User: How does a nanobody grip a surface crowded with carboxylates, with only a small nonpolar patch among them? The target is yeast small glutamine-rich tetratricopeptide repeat-containing protein 2.

Target sequence: MAHHHHHHVDDDDMMSASKEEIAALIVNYFSSIVEKKEISEDGADSLNVAMDCISEAFGFEREAVSGILGKSEFKGQHLADILNSASRVPES

Starting nanobody: EVQLQASGGGLVQAGGSLRLSCAASRSIDDFHRMGWYRQAPGKQRELVASIILSRLKFYPDSVKGRFAISRDNAENTVYLQMNSLKPEDTAVYYCNTRSFSGKDFWGQGTQVTVSS

Backbone model:
């Protein structure tokens, strides 16, 4: 069913992305770069370290990323896909 | 390939302390991350401490201020100091290392039991 009456309806019902969701999107993107070999081997080593640092800074393990994103409105999406679907500002 | 041997578990009274050790079969400099996890019966395994690049230490709120991870490169050993233990800390504790390429290695667990 549709939602009932509520105060500040539109603002209260619009959930912004949590810090954990944003961090998970970033980690997911880096993981994709490593998997697709879109960066050097030394770069991949650096990204593996970075993914662990970011994940732990936000209180999750990087293995939990798929679970975090599966519960969010960004299910299965990569950060690049989300950004590409948004309006872009002309470069000039 | 690395083999990890966790030890130091046992029975301890609430409020007490234990130190766990995780001895590695090769240099721990080969791994960017080492961690301790725990699993109680019927629960999912959870991280309780990690150390990245010998310096960056992370703890979940449930153990922060009570647990401390450290490493000794000369002994190829990672430690978990557990203070102010509570019955809810009762679990099997596992150590883990992660290579720079992202591969995880796990030790056998050591039982920690905290009596009330």
């Amino acid at each position: 069913m549709a939602h009932h009456h509520h105060h500040h309806v539109d603002d209260d019902d619009m959930m912004s992305a949590s810090k954990e969701e944003i961090a998970a999107l970033i980690v997911n993107y880096f993981s994709s770069i490593v998997e697709k070999k879109e960066i050097s081997e030394d770069g991949a080593d650096s990204l593996n370290v970075a993914m662990d640092c970011i994940s732990e800074a936000f209180g999750f393990e990087r293995e939990a990323v798929s679970g975090i994103l599966g519960k969010s409105e960004f299910k299965g999406q990569h950060l690049a896909d989300i950004l590409n679907s948004a309006s872009r500002v002309p470069e000039s | 390939e690395v083999q990890l041997q966790a030890s130091g578990g046992g029975l301890v009274q609430a409020g007490g302390s234990l130190r766990l050790s995780c001895a590695a079969s090769r240099s721990i400099d080969d791994f960017h991350r080492m961690g301790w996890y725990r699993q109680a019966p019927g629960k999912q395994r959870e991280l309780v401490a990690s150390i990245i690049l010998s310096r960056l230490k992370f703890y979940p709120d449930s153990v922060k201020g009570r647990f401390a991870i450290s490493r000794d490169n000369a002994e190829n050993t990672v430690y978990l100091q557990m203070n102010s233990l509570k019955p809810e800390d009762t679990a099997v504790y596992y150590c883990n290392t992660r290579s720079f390429s992202g591969k995880d290695f796990w030790g056998q667990g050591t039982q920690v039991t905290v009596s009330s």

Advisor: It has to replace the water around those acids with suitable partners. The site is mostly helical, with target V49 and C53 among D45, D52, E56 and E63, and a loop carrying E61. Every structure and binding effect here is computed, not measured. Numbering runs sequentially along each chain, with no antibody scheme.

User: The starting nanobody is the reference until something beats it. What does I52→M/G102→W, in CDR2 and CDR3, do?

Advisor: The calculation strongly disfavors it, and no reliable pose emerges. Binder I52 rests against target D52 and C53, while G102 only grazes target N48 and R62. A longer chain or a bulky indole may not fit.

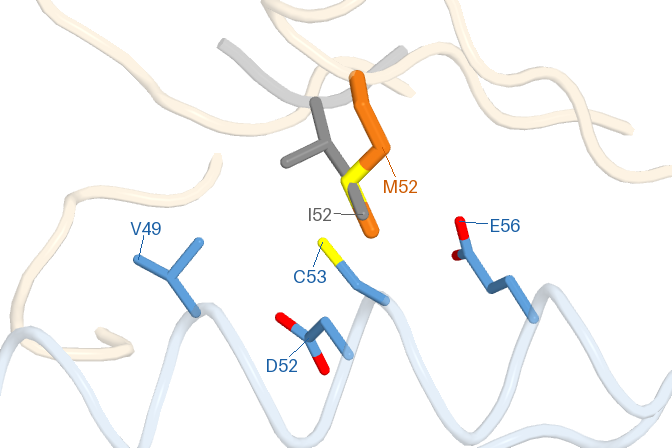
I52→M beside target V49, D52, C53 and E56, with the old side chain gray, the new orange and target residues blue. Here and below, any dashes link polar atoms that lie close in one sampled model; some don't hold up in repeat predictions, and the text doesn't count them.

User: And L56→F/R98→K/F100→Y?

Advisor: The modelled interface deteriorates sharply, leaving placement uncertain. Binder R98, in CDR3, forms salt bridges with target D52 and E63. Lysine keeps the charge but perhaps cannot span both acids. The aromatic edits, near target C53 and V49, could also contribute.

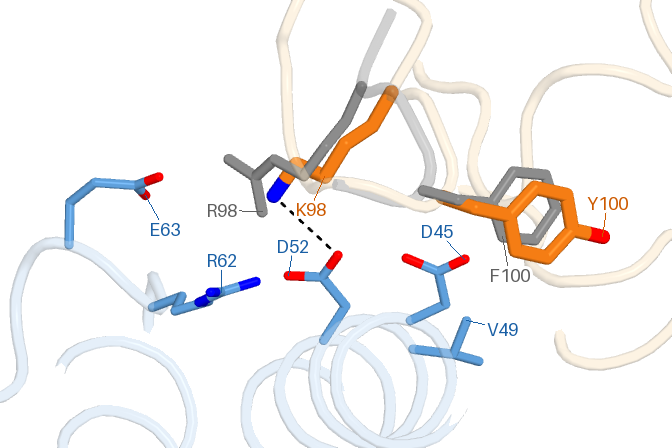
R98→K and F100→Y with target D45, V49, D52, R62 and E63.

User: What about H32→D/S50→H/I52→H/F100→Y?

Advisor: This is heavily disfavored, with no dependable pose. Binder H32, in CDR1, hydrogen-bonds to target D52, so aspartate would put acid against acid. The histidines replace binder S50, which hydrogen-bonds to target E56, and the nonpolar I52.

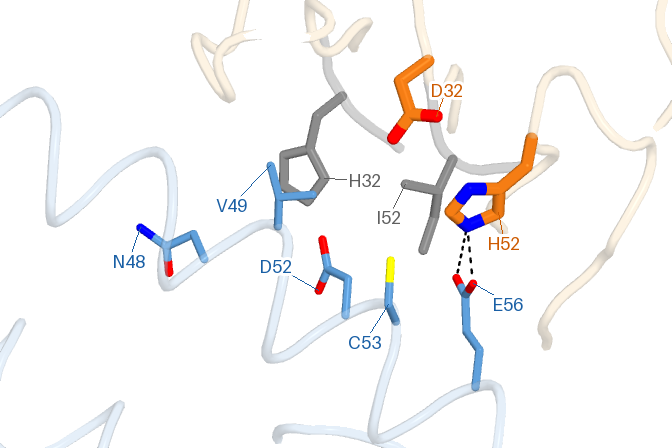
I52→H and H32→D with target N48, V49, D52, C53 and E56.

User: How does H32→N/F58→L/R98→Y/S101→T fare?

Advisor: It is strongly disfavored, and the model cannot settle on a pose. Tyrosine cannot make binder R98's salt bridges, and asparagine offers target V49 less surface than the histidine ring. Individual effects cannot be separated.

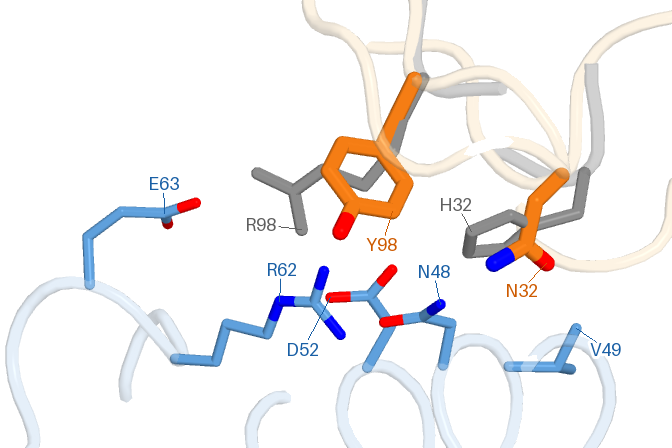
R98→Y and H32→N overlaid on the reference pose, with target N48, V49, D52, R62 and E63.

User: Next is R33→Y/L53→M/R98→K.

Advisor: A large deterioration follows, without a trustworthy pose. Binder R33, in CDR1, pairs with target E56, and L53, in CDR2, touches target V49. Altering both arginines plausibly undermines recognition of the acids.

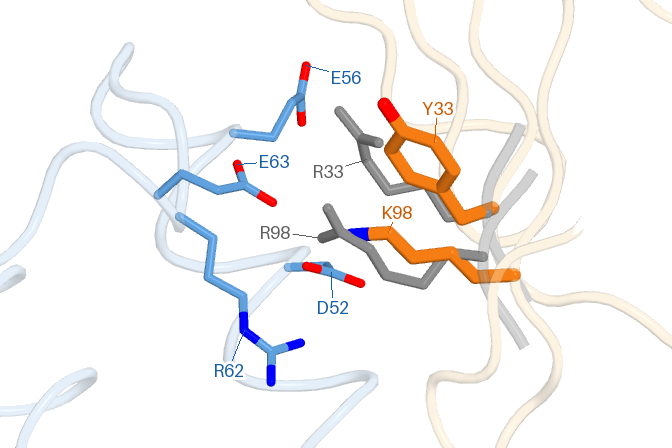
R98→K and R33→Y with target D52, E56, R62 and E63.

User: What happens with L53→Q/S101→R?

Advisor: The calculation disfavors it. Binder R101 keeps the backbone hydrogen bond to target N48 and adds salt bridges to target E41 and D45, while binder L56 settles against target C53. However, polar Q53 leaves target V49, and the binder's framework Y37 loses its hydrogen bond to target E61. The losses apparently outweigh the gains.

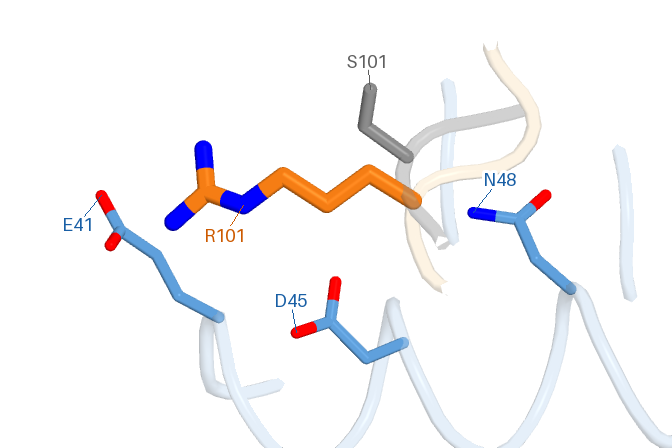
S101→R with target E41, D45 and N48.

User: And I52→L/G102→R?

Advisor: The modelled interface deteriorates greatly, and no pose is convincing. Leucine shifts the branch point of the side chain lying on target D52 and C53, while the new arginine could meet like charge at target R62. Either might be responsible.

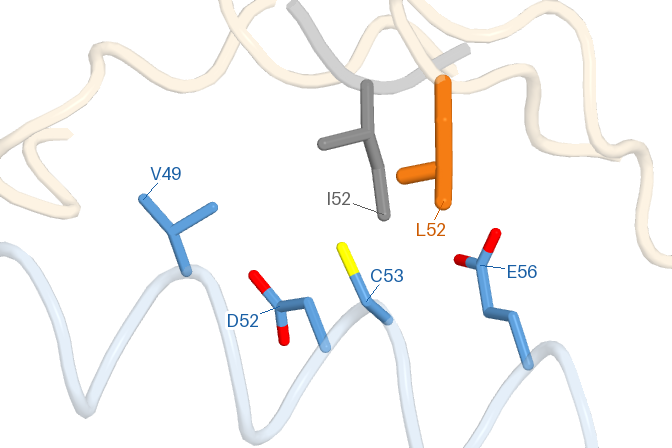
I52→L with target V49, D52, C53 and E56.

User: What comes of F58→L/F100→W?

Advisor: The modelled interface improves, and this becomes the reference. Binder F58, in CDR2, touches target E56, whereas L58 also reaches target G59 and F60. Binder W100 keeps target V49 but gives up D45 and the backbone bond to N48. Binder R33 gains a salt bridge to target E61, though binder L53 leaves V49. A closer fit along the target loop may explain the gain.

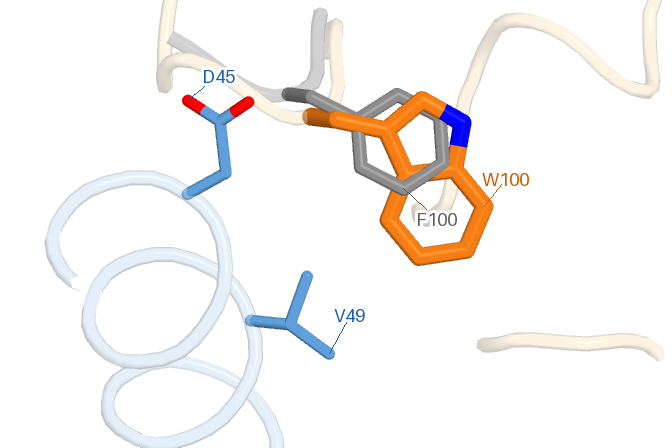
F100→W with target D45 and V49.

User: Building on that, H32→Y/L53→F/L56→Q/G102→N?

Advisor: It is favored by the calculation and carries forward as the reference. Binder Y32 preserves histidine's contacts with target V49 and D52. Binder F53 reaches target C53, which position 56 releases on becoming glutamine. Binder N102 hydrogen-bonds to target N48 and R62, which glycine scarcely touches, although binder S101 loses its bond to N48. An amide suits these polar partners, but the credit is shared.

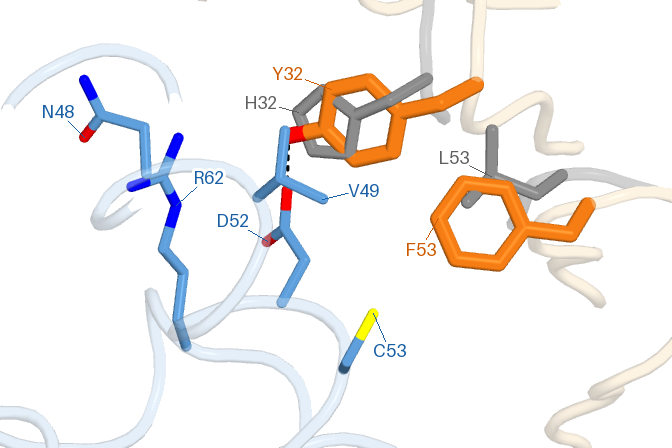
H32→Y and L53→F with target N48, V49, D52, C53 and R62.

User: How about F53→Y/Q56→I/R98→Y/W100→V?

Advisor: The calculation disfavors this by a wide margin and finds no reliable pose. Binder position 98 loses its charge, valine offers target V49 far less surface than tryptophan, and binder Y53 would bring a hydroxyl toward target C53.

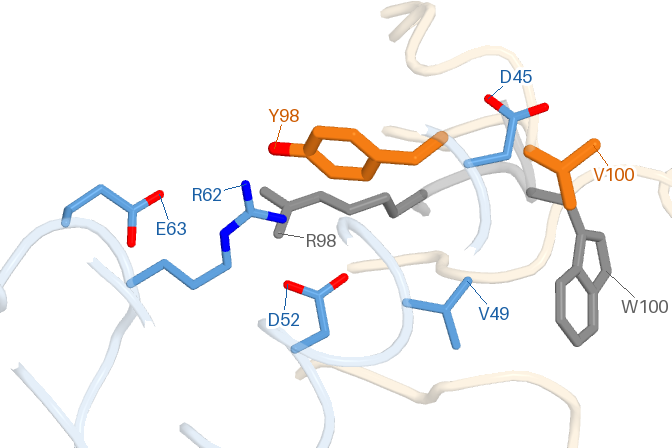
R98→Y and W100→V with target D45, V49, D52, R62 and E63.

User: And Y32→N/I52→V/R98→K/S101→G?

Advisor: The modelled interface deteriorates severely, with placement unresolved. Every side chain shrinks, including binder Y32, I52 and R98, which surround target D52. That may leave the acid poorly enclosed.

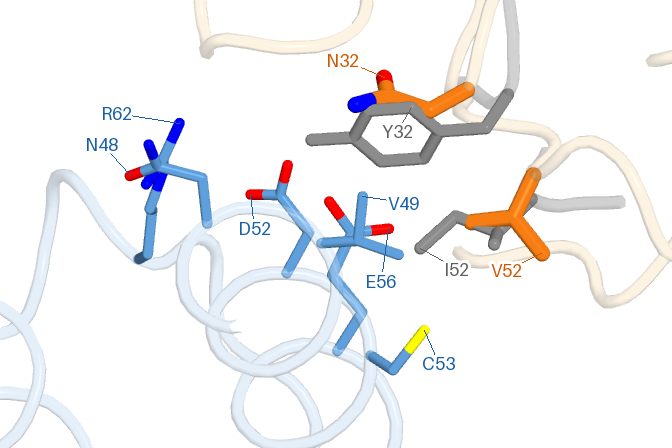
Y32→N and I52→V overlaid on the reference pose, with target N48, V49, D52, C53, E56 and R62.

User: What does R33→K/F53→L/Q56→M/N102→G give?

Advisor: It is disfavored. Binder K33 bridges target D52 and E56, where arginine bridges E56 and E61. Binder L53 has no lasting contact, although M56 takes over target C53, and G102 forfeits the hydrogen bonds to target N48 and R62. Methionine's packing seems insufficient compensation.

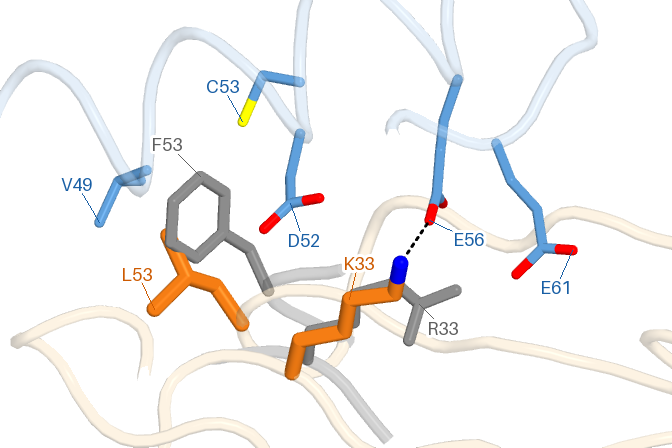
R33→K and F53→L with target V49, D52, C53, E56 and E61.

User: Then I28→L/S54→E/S101→R?

Advisor: The calculation favors it, making it the new reference. Binder S101 only brushes target D45, whereas R101 lies against it and forms a salt bridge. Binder F53 also extends onto target V49. Binder positions 28 and 54 make no persistent target contact before or after. The ion pair is the likeliest explanation, but the same arginine appears in a disfavored trial alongside L53→Q, so context seems to matter.

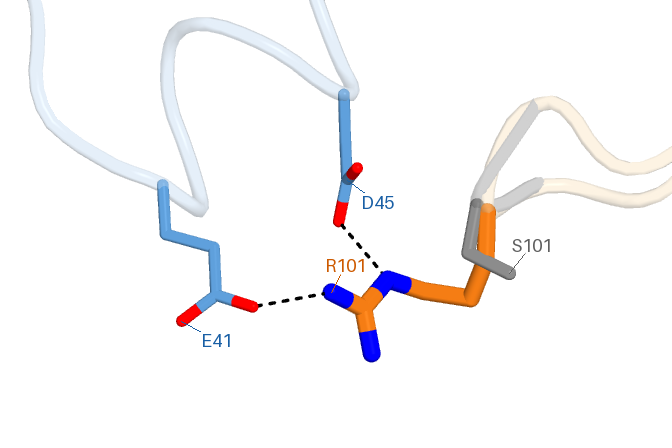
S101→R with target E41 and D45.

User: What about S50→L/R101→V/N102→S?

Advisor: The modelled interface deteriorates. Binder L50 cannot hydrogen-bond to target E56, V101 touches target D45 without pairing its charge, and the shorter S102 keeps target N48 but misses R62. Binder R33 switches from target E56 and E61 to D52 and E63, suggesting a rearranged polar network.

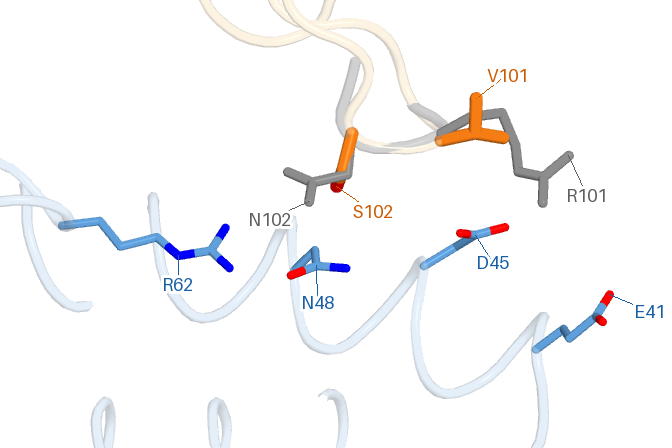
N102→S and R101→V with target E41, D45, N48 and R62.

User: How does R33→Y/F53→W do?

Advisor: It is strongly disfavored. Binder Y33 just grazes target E56, without arginine's salt bridges to E56 and E61. Despite its size, binder W53 loses target V49 and hardly meets C53. Binder Y37 and N102 also lose hydrogen bonds, to target E61 and N48 respectively, so the disruption appears to spread.

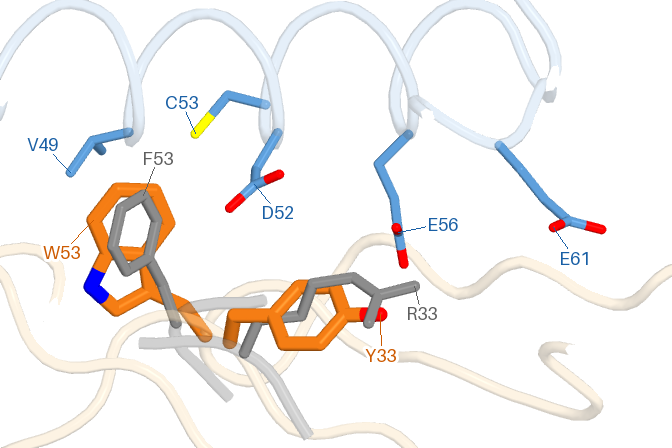
R33→Y and F53→W with target V49, D52, C53, E56 and E61.

User: And S50→T/I52→V/R101→F?

Advisor: This is disfavored by the calculation. Binder T50 retains the hydroxyl's bond to target E56, but the smaller V52 loses target D52 and only skims C53 and E56. Binder F101 cannot form the salt bridge to target D45. Looser packing and lost charge probably both count.

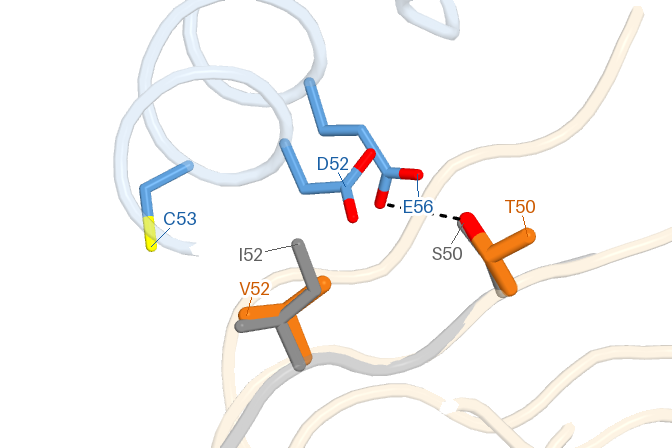
I52→V and S50→T with target D52, C53 and E56.

User: What follows from R33→H/R98→E?

Advisor: The modelled interface deteriorates drastically, with no credible pose. Histidine is shorter than arginine and mostly neutral, while binder E98 would face target D52 and E63. Repulsion there presumably outweighs any attraction to nearby target R62.

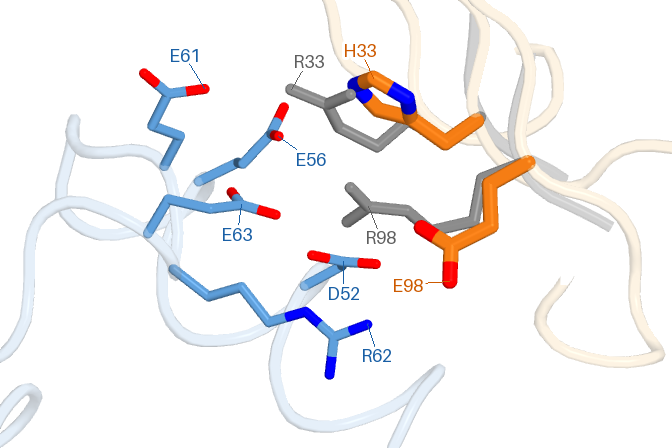
R98→E and R33→H overlaid on the reference pose, with target D52, E56, E61, R62 and E63.

User: And Y32→A/I52→T?

Advisor: The calculation strongly disfavors it, leaving the pose undetermined. Alanine removes the ring on target V49 and the hydrogen bond to target D52. Threonine keeps isoleucine's branching but is smaller and polar, likely a poor match beside target C53.

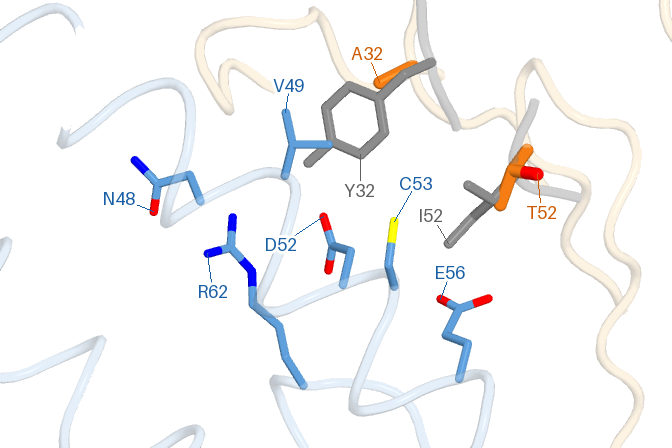
Y32→A and I52→T overlaid on the reference pose, with target N48, V49, D52, C53, E56 and R62.

User: Which design comes out best overall?

Advisor: The reference carrying I28→L/H32→Y/L53→F/S54→E/L56→Q/F58→L/F100→W/S101→R/G102→N. It is predicted to be far better than the start, though confidence in its interface is only moderate.

Its sequence: EVQLQASGGGLVQAGGSLRLSCAASRSLDDFYRMGWYRQAPGKQRELVASIIFERQKLYPDSVKGRFAISRDNAENTVYLQMNSLKPEDTAVYYCNTRSWRNKDFWGQGTQVTVSS

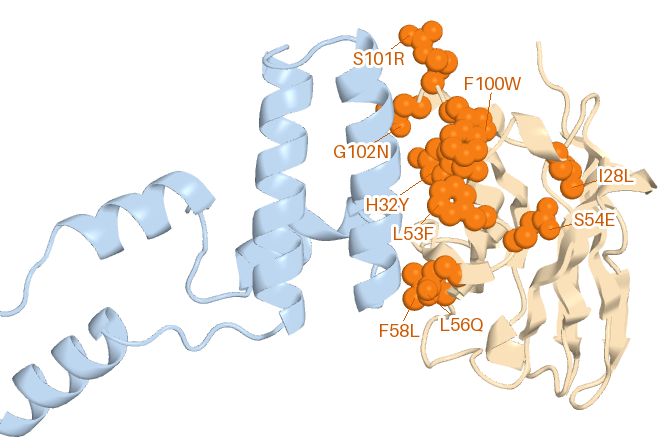
The whole final complex, with the target pale blue, the binder pale orange and side chains that differ from the start as orange spheres.

User: So what does this target want from a binder?

Advisor: The predictions favor arginines facing the acids: binder R33 for target E56 and E61, R98 for target D52 and E63, and R101 for target D45. Over the nonpolar patch at target V49 and C53, they favor binder I52 together with the aromatic Y32, F53 and W100, while binder L58 fits the target loop. Neutral hydrogen-bonding groups complete the interface: binder S50's hydroxyl for target E56, Y37's for target E61, and N102's amide for target N48 and R62.

The predictions argue against placing acids near target D52, stripping away the aromatic cover, or replacing binder R33, R98 or I52, even conservatively. Every variant altering one of those three is disfavored, although edits always come in groups, so each position's requirement remains an inference.